Side-chain replacements in a nanobody directed at an S1 domain

A phenylalanine in a surface loop was the most distinctive residue of the site on the target, the S1 motif domain of polyribonucleotide nucleotidyltransferase from Magnetococcus marinus. Beside it lay strands bearing a mix of aromatic and charged side chains. Structures and outcomes alike were computed, and nothing was measured in an assay.

Target sequence: GQVYEGKVVRITDFGAFVNILPNKDGLVHISQLANRRVQNVTDVVKEGDVVTVKVLDVDRQGRVKLTMK

Starting nanobody sequence: QVQLQESGGGLVQAGGSLRLSCAASGGTSGIDPMAWFRQAPGKAREFAAGILWRSGSTDYEDSVKGRFTISRDNAKNTMYLQMNSLKPEDTAVYYCAALVYSGSGSSSADDYTTYWGKGTQVTVSS

The predicted pose of the binder on its target:
Amino acid sequence: GQVYEGKVVRITDFGAFVNILPNKDGLVHISQLANRRVQNVTDVVKEGDVVTVKVLDVDRQGRVKLTMK
Amino acid sequence: QVQLQESGGGLVQAGGSLRLSCAASGGTSGIDPMAWFRQAPGKAREFAAGILWRSGSTDYEDSVKGRFTISRDNAKNTMYLQMNSLKPEDTAVYYCAALVYSGSGSSSADDYTTYWGKGTQVTVSS
Repeated sequence: GQVYEGKVVRITDFGAFVNILPNKDGLVHISQLANRRVQNVTDVVKEGDVVTVKVLDVDRQGRVKLTMK
Repeated sequence: QVQLQESGGGLVQAGGSLRLSCAASGGTSGIDPMAWFRQAPGKAREFAAGILWRSGSTDYEDSVKGRFTISRDNAKNTMYLQMNSLKPEDTAVYYCAALVYSGSGSSSADDYTTYWGKGTQVTVSS
């Protein structure tokens, strides 16, 4: 549930990867980018953007899931 | 390395149903999430429904909620999309997609790869 200011480091069709700590990137899934219908990830964010994200989940393999909602 | 094969598309009358399948093969460990995207004529490809493989949580585009159900069979590495109460607006090529993690304990964007199927056409007539 922690909140971070992170930098968008990669765009995919599933969402955006955001760097939240050194060597730690999380995925903001396309459904988590806004409280509205998002047609394309690049309609909301681009590489290099600084965004506020909240941690939804961290699994045993270290995969981090984030939200912008 | 991962291959995705869609099936089950076709022509159906409005109000009808179709079930799409997406079989994953190759190096399928590390898949999470999987999703269906669709691309209507003249429009950009858009998210329709997704499933988080580890948690089983599902998410749907607002226009398909209550009509589409995404599911999976872990033993077959297959994702399904049950499409009920189909409308002409659902006409599109439906693509299966998977995000595959190949890292070893770090969380880096570079450890993820997106794989796509070739798509299956769904046409809903009036």

Residues were numbered sequentially along each chain, without an antibody numbering scheme. In the starting model, binder P33, A35, F37, A97, L99 and T114 surrounded the phenylalanine, target F14. The binder's CDR3 loop also lay against target R10, F17, D25 and R63, while its framework reached target D13, H29, I30 and R37. Each mutant was made from, and compared with, the best design so far, called the baseline.

With D32I+P33L in CDR1, the binder ended up with far worse predicted binding. Binder D32 had formed a salt bridge with target K65, and binder P33 had packed on target F14. The mutant gave no reliable model of the complex. Losing the charge pair or the rigid proline could have contributed, but the replacements were not tested separately.

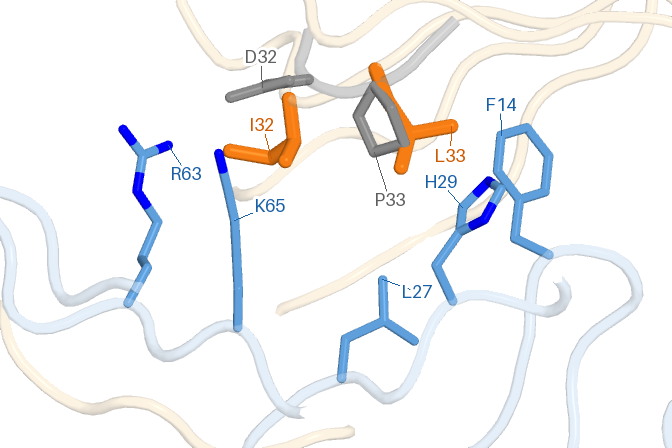
Binder replacements D32I+P33L near target F14, H29 and K65, with old side chains in gray, new ones in orange and target residues in blue. Only one of the repeated predictions is pictured each time, with dashes for its possible hydrogen bonds; the text counts only contacts that most of the models share.

In the R54M mutant, the predicted association was about as strong as in the baseline. The CDR2 arginine had packed on target D59, whereas methionine only grazed target R60 and R63. The arginine's contact therefore seemed to contribute little, despite its position next to an acidic residue.

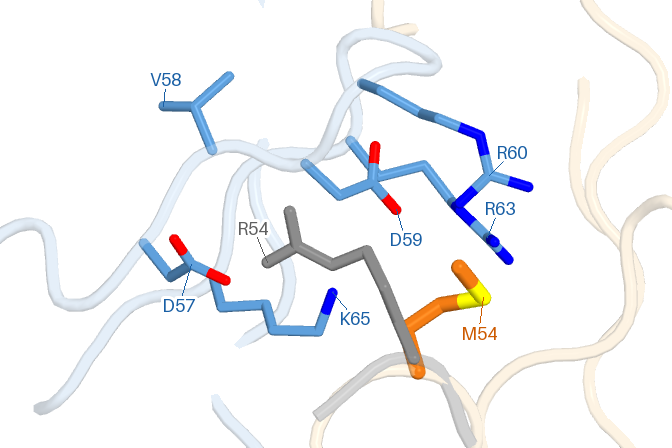
Binder R54M with target D59, R60 and R63.

When L99W+S107W was introduced in CDR3, the binder was predicted to bind far worse. Binder L99 had packed on target F14, and binder S107 had hydrogen-bonded to the backbone of target D25. No dependable arrangement emerged with the tryptophans. Their bulk may have crowded the interface, although either alone could have been responsible.

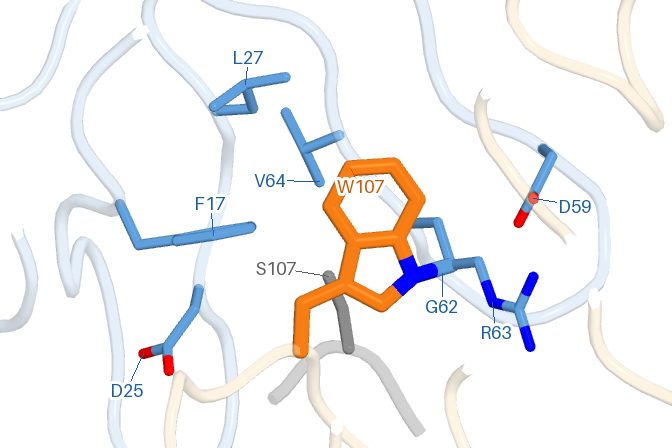
Binder S107W with target F17, D25 and R63.

Once Y112L was made, the binder was expected to grip the target far more loosely than the baseline did. This CDR3 tyrosine had packed on target F17 and R63, with its backbone hydrogen-bonded to target R10. The leucine mutant could not be placed with confidence. Leucine retained the backbone groups and a hydrophobic side chain, so the loss pointed to a need for the tyrosine's flat ring or longer reach.

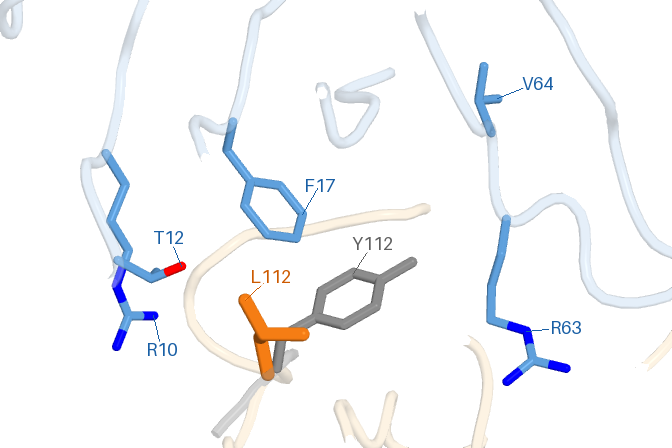
Binder Y112L with target R10, F17 and R63.

In this binder, G30V left predicted binding essentially unaltered. The CDR1 glycine had made a backbone hydrogen bond to target R63, while valine merely brushed target Q61 and R63. Elsewhere, binder E46 gained a hydrogen bond to target Q39. The glycine's bond was apparently dispensable, or its loss was offset.

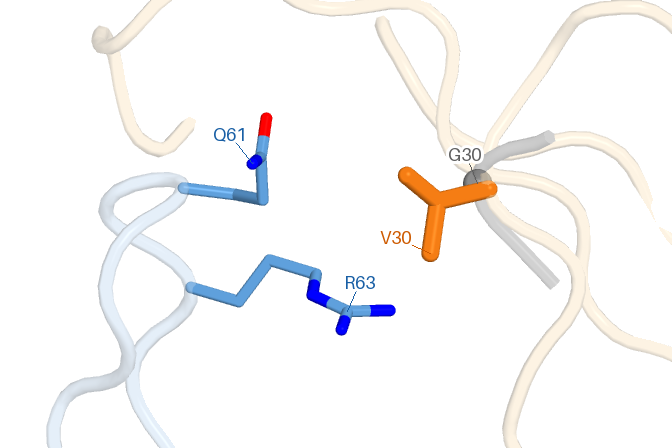
Binder G30V with target Q61 and R63.

With R54Y, the modelled complex stayed about as stable as before. Packing on target D59 gave way to a marginal contact between the tyrosine and target R63. Together with the methionine result, this suggested a peripheral position where neither the positive charge nor an added ring mattered much.

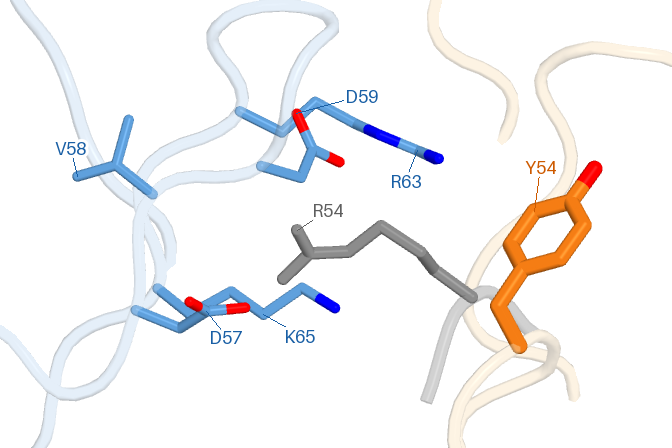
Binder R54Y with target D59 and R63.

As for D59Q+A97P, predicted binding ended up far worse. The binder's D59, in CDR2, had hydrogen-bonded to target S31, and its A97, at the base of CDR3, had packed on target F14. The mutant yielded no trustworthy complex. Proline lacks a backbone amide hydrogen and may have disturbed the strand leading into CDR3, but its effect could not be separated from that of the glutamine.

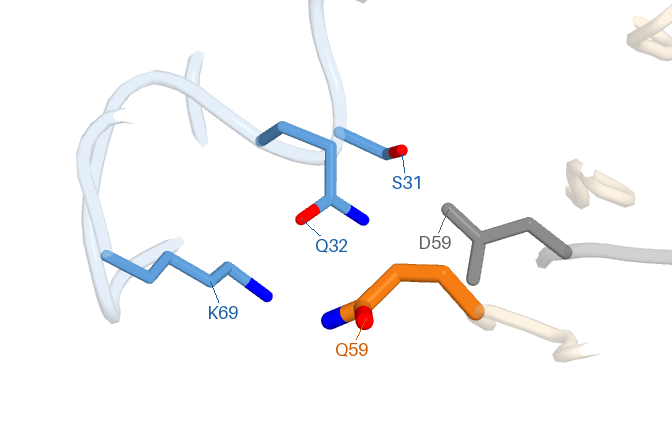
Binder D59Q with target S31 and Q32.

In the D32Y+L52Y mutant, the predicted association was stronger than in the baseline. Binder Y32 gave up the aspartate's salt bridge with target K65 and packed on target R63. In CDR2, where leucine had scarcely reached target K65, binder Y52 packed on both that lysine and target H29. Binder I31 also gained a backbone hydrogen bond to target R63, and binder L99 gained packing on target L27. Aromatic rings can lie along arginine and lysine side chains, which plausibly outweighed the lost charge pair, though neither tyrosine could be credited alone. This mutant became the baseline.

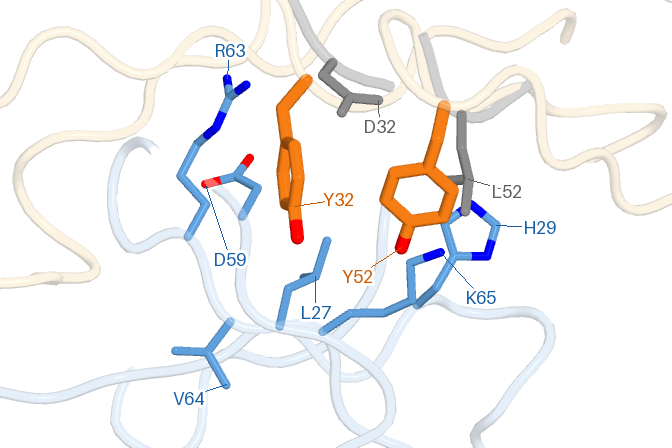
Binder D32Y+L52Y with target H29, R63 and K65.

When A109P was made in CDR3, the binder was predicted to bind about equally well. Proline kept the alanine's packing on target R10, F17 and D25 and its backbone hydrogen bond to R10. It added packing on target V9 but lost the backbone bond to target D25, as expected without an amide hydrogen. Other contacts shifted too: binder W116 gained a hydrogen bond to target D13, while binder G30 and I31 lost theirs to target R63. The gains and losses appeared to cancel, and alanine was retained.

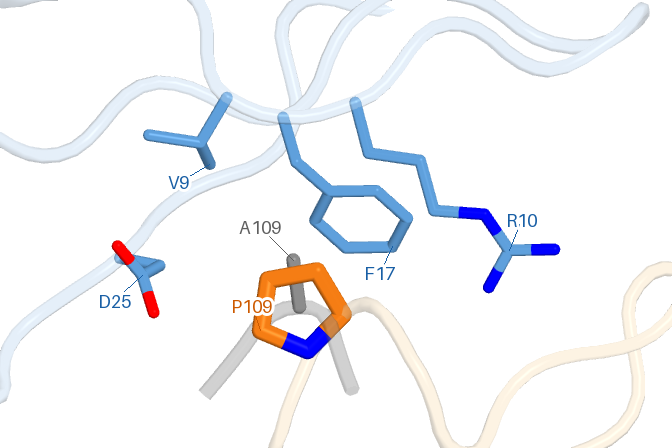
Binder A109P with target V9, R10, F17 and D25.

Once Y52K was made, the expected grip was far looser than the baseline's. The tyrosine had packed on target H29 and K65, and with lysine no convincing complex was obtained. The replacement removed the ring and put a positive charge near the target's own lysine, both likely disadvantages.

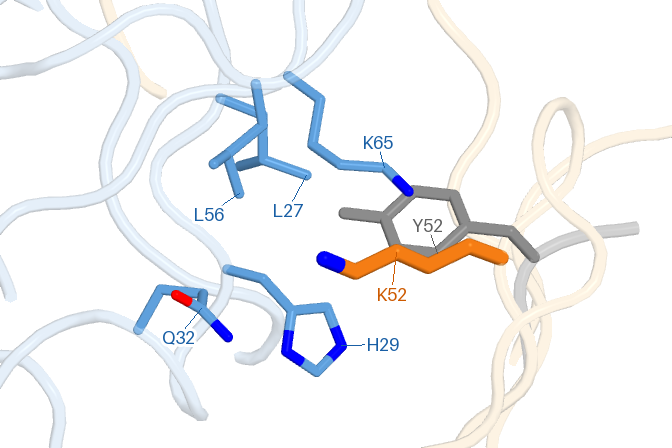
Binder Y52K, laid onto the earlier design's pose, with target H29 and K65.

In this binder, G30S+Y101I sharply reduced predicted binding. Binder G30 had hydrogen-bonded to target R63 through its backbone, and binder Y101 in CDR3 had packed on the same arginine. Neither new residue held a consistent contact. Binder Y112 also lost its packing on target R63, and new hydrogen bonds to target Q32 and K65 did not compensate. Because valine had been tolerated at binder position 30, loss of the Y101 ring was the likelier cause, although it was not isolated.

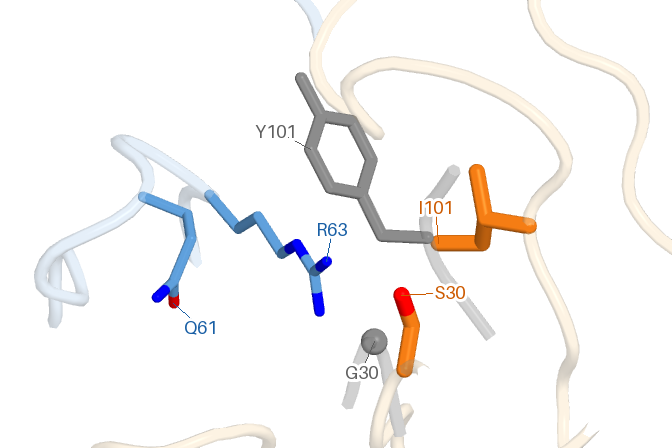
Binder G30S+Y101I with target Q61 and R63.

Owing to Y52H, the modelled complex weakened. Histidine still packed on target H29 and K65, and binder S57 gained a hydrogen bond to that lysine, so the contacts did not explain the decline. The smaller, more polar ring may have covered this patch less effectively than tyrosine.

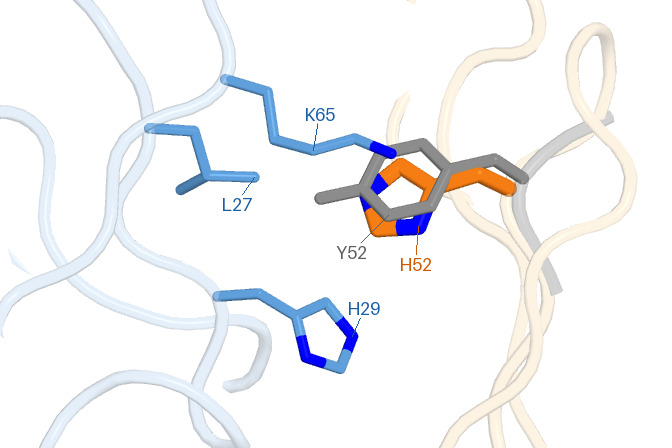
Binder Y52H with target H29 and K65.

With Y112N, the binder ended up with far worse predicted binding. The tyrosine's packing on target F17 and R63 and its backbone bond to target R10 had no identifiable counterparts, since the mutant's placement was uncertain. A small polar residue thus fared as poorly as leucine, reinforcing the inference that this position needed a large aromatic side chain.

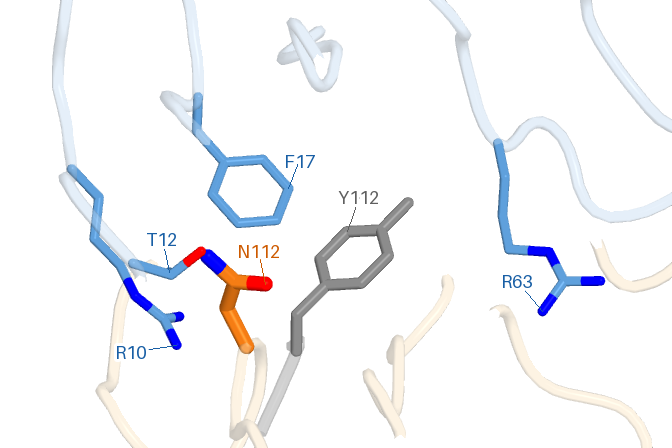
Binder Y112N, laid onto the earlier design's pose, with target R10, F17 and R63.

In the S107Y mutant, the predicted association was stronger than in the baseline. The serine's hydrogen bonds to the backbone of target D25 were exchanged for tyrosine packing on target Q61 and R63. Binder A44 and R45 in the framework gained contacts with target Q39, and binder L99 packed on target T12. Binder G30 and I31 lost their backbone bonds to target R63, and binder F37 its packing on target D13. Another ring against the arginine probably outweighed these losses. The result also showed that an aromatic residue could fit here, shifting suspicion for the earlier tryptophan pair toward L99W without settling it. S107Y was carried forward.

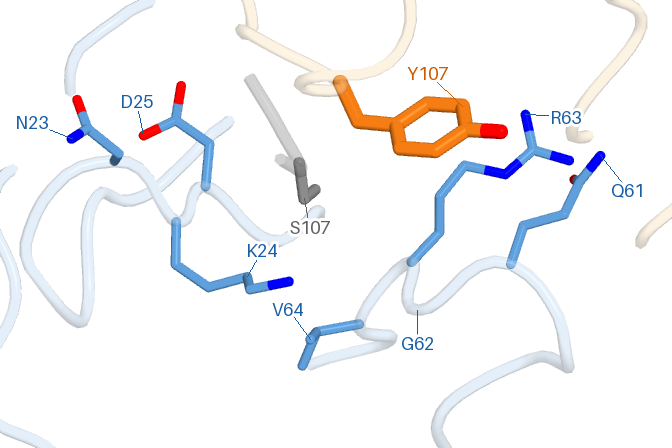
Binder S107Y with target D25, Q61 and R63.

When Y52D was made, the binder was predicted to bind far worse. Aspartate formed a salt bridge with target K65 and packed on it, but no longer contacted target H29. Binder R45 and L99 also lost their contacts with target Q39 and T12, respectively. With lysine, histidine and aspartate all inferior, this position appeared to favor a large neutral ring even over a complementary charge.

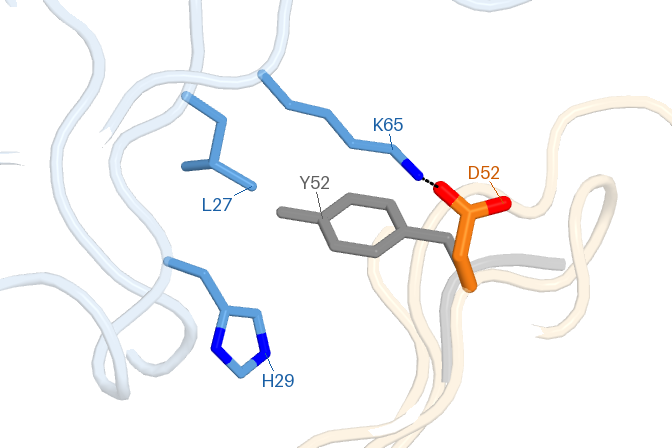
Binder Y52D with target H29 and K65.

Once G30P was made, the binder was expected to grip far more loosely than the baseline did. The glycine by then only skimmed target R63, and proline made no persistent contact. Elsewhere, binder R54 came close to the like-charged target R60, and binder R45 lost its backbone bond to target Q39. Given the earlier tolerance of valine, proline's backbone constraint may have reshaped CDR1 and shifted neighboring loops.

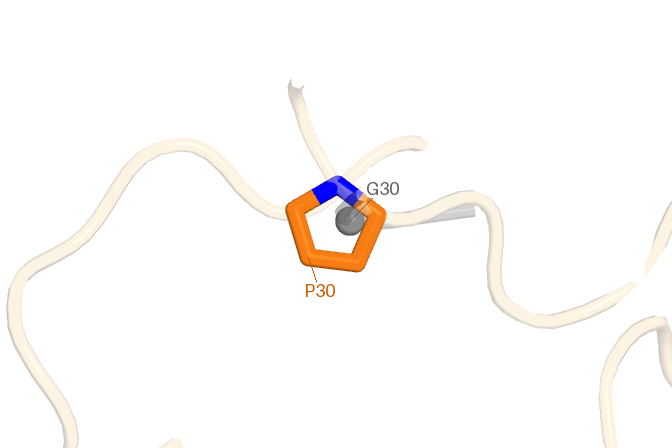
Binder G30P, with no target residue close enough to be drawn.

In this binder, M34L greatly reduced predicted binding. The CDR1 methionine had made only a faint contact with target F14, yet the leucine mutant produced no credible complex. So slight a contact did not account for the result. This position usually points into the nanobody core, so branching may have disturbed the support for adjacent residues that packed on target F14.

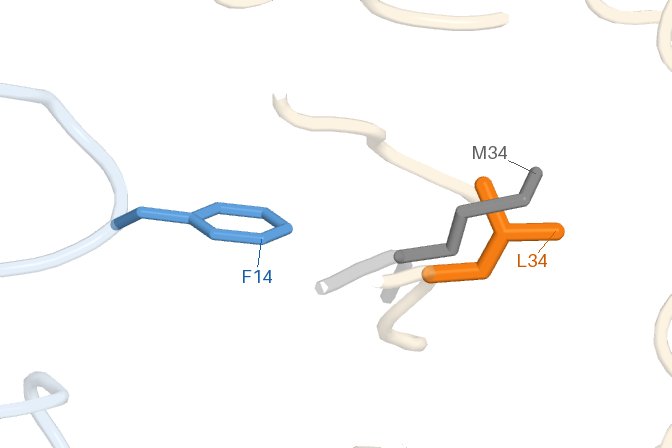
Binder M34L with target F14.

Owing to P33E, the modelled complex strengthened. Glutamate preserved the proline's packing on target F14 and added a hydrogen bond to target H29. Binder D59 gained packing on that histidine, binder F37 regained target D13, and binder Y112 hydrogen-bonded to target R63. In exchange, binder Y32, R45 and Y52 lost contacts with target L27, Q39 and H29, respectively. Glutamate probably suited the position because its methylene groups could rest on the phenylalanine while its carboxylate reached the histidine. The replacement was kept.

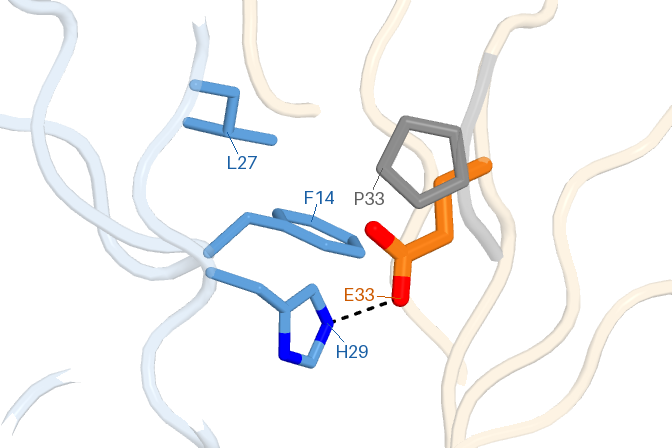
Binder P33E with target F14 and H29.

The best design overall carried D32Y+P33E+L52Y+S107Y. It had a confidently modelled interface and was predicted to bind far better than the starting nanobody.

Final nanobody sequence: QVQLQESGGGLVQAGGSLRLSCAASGGTSGIYEMAWFRQAPGKAREFAAGIYWRSGSTDYEDSVKGRFTISRDNAKNTMYLQMNSLKPEDTAVYYCAALVYSGSGSYSADDYTTYWGKGTQVTVSS

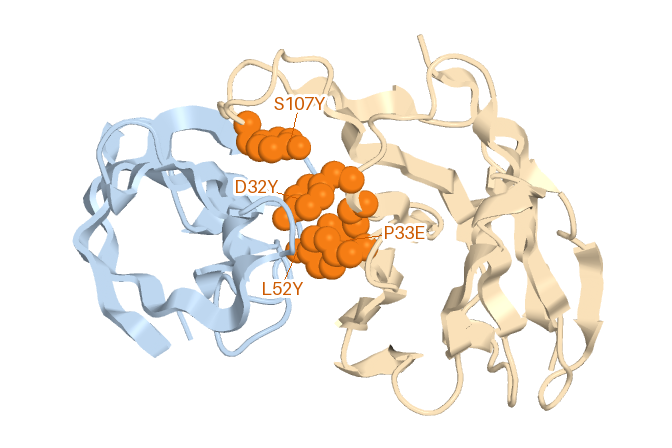
The whole final complex, with the target in pale blue, the binder in pale orange and side chains that differ from the start as orange spheres.

Taken together, the predictions favored close packing around target F14, supplied by binder E33, A35, A97, L99 and T114, with the glutamate also hydrogen-bonding to target H29. They favored tyrosine against the target's long basic side chains and nearby ring: binder Y32 and Y107 on target R63, binder Y52 on target K65, and binder Y112 on target F17 with a hydrogen bond to R63. The backbone of binder A109 and Y112 held target R10, with A109 also bonding to target D25. In the framework, binder F37 and W116 packed on target D13, F47 on target H29 and I30, and the acidic E46 and E61 met target R37, though none of these binder residues was varied.

Binder position 54 tolerated methionine or tyrosine, position 30 valine and position 109 proline, all without predicted gain. The predictions disfavored leucine or asparagine at binder position 112, a charge or smaller ring at 52, proline at 30 and leucine at 34. D32I+P33L, L99W+S107W, D59Q+A97P and G30S+Y101I were disfavored only as pairs. Around target R63 and K65, broad tyrosine packing generally fared better in the models than an isolated salt bridge or backbone hydrogen bond.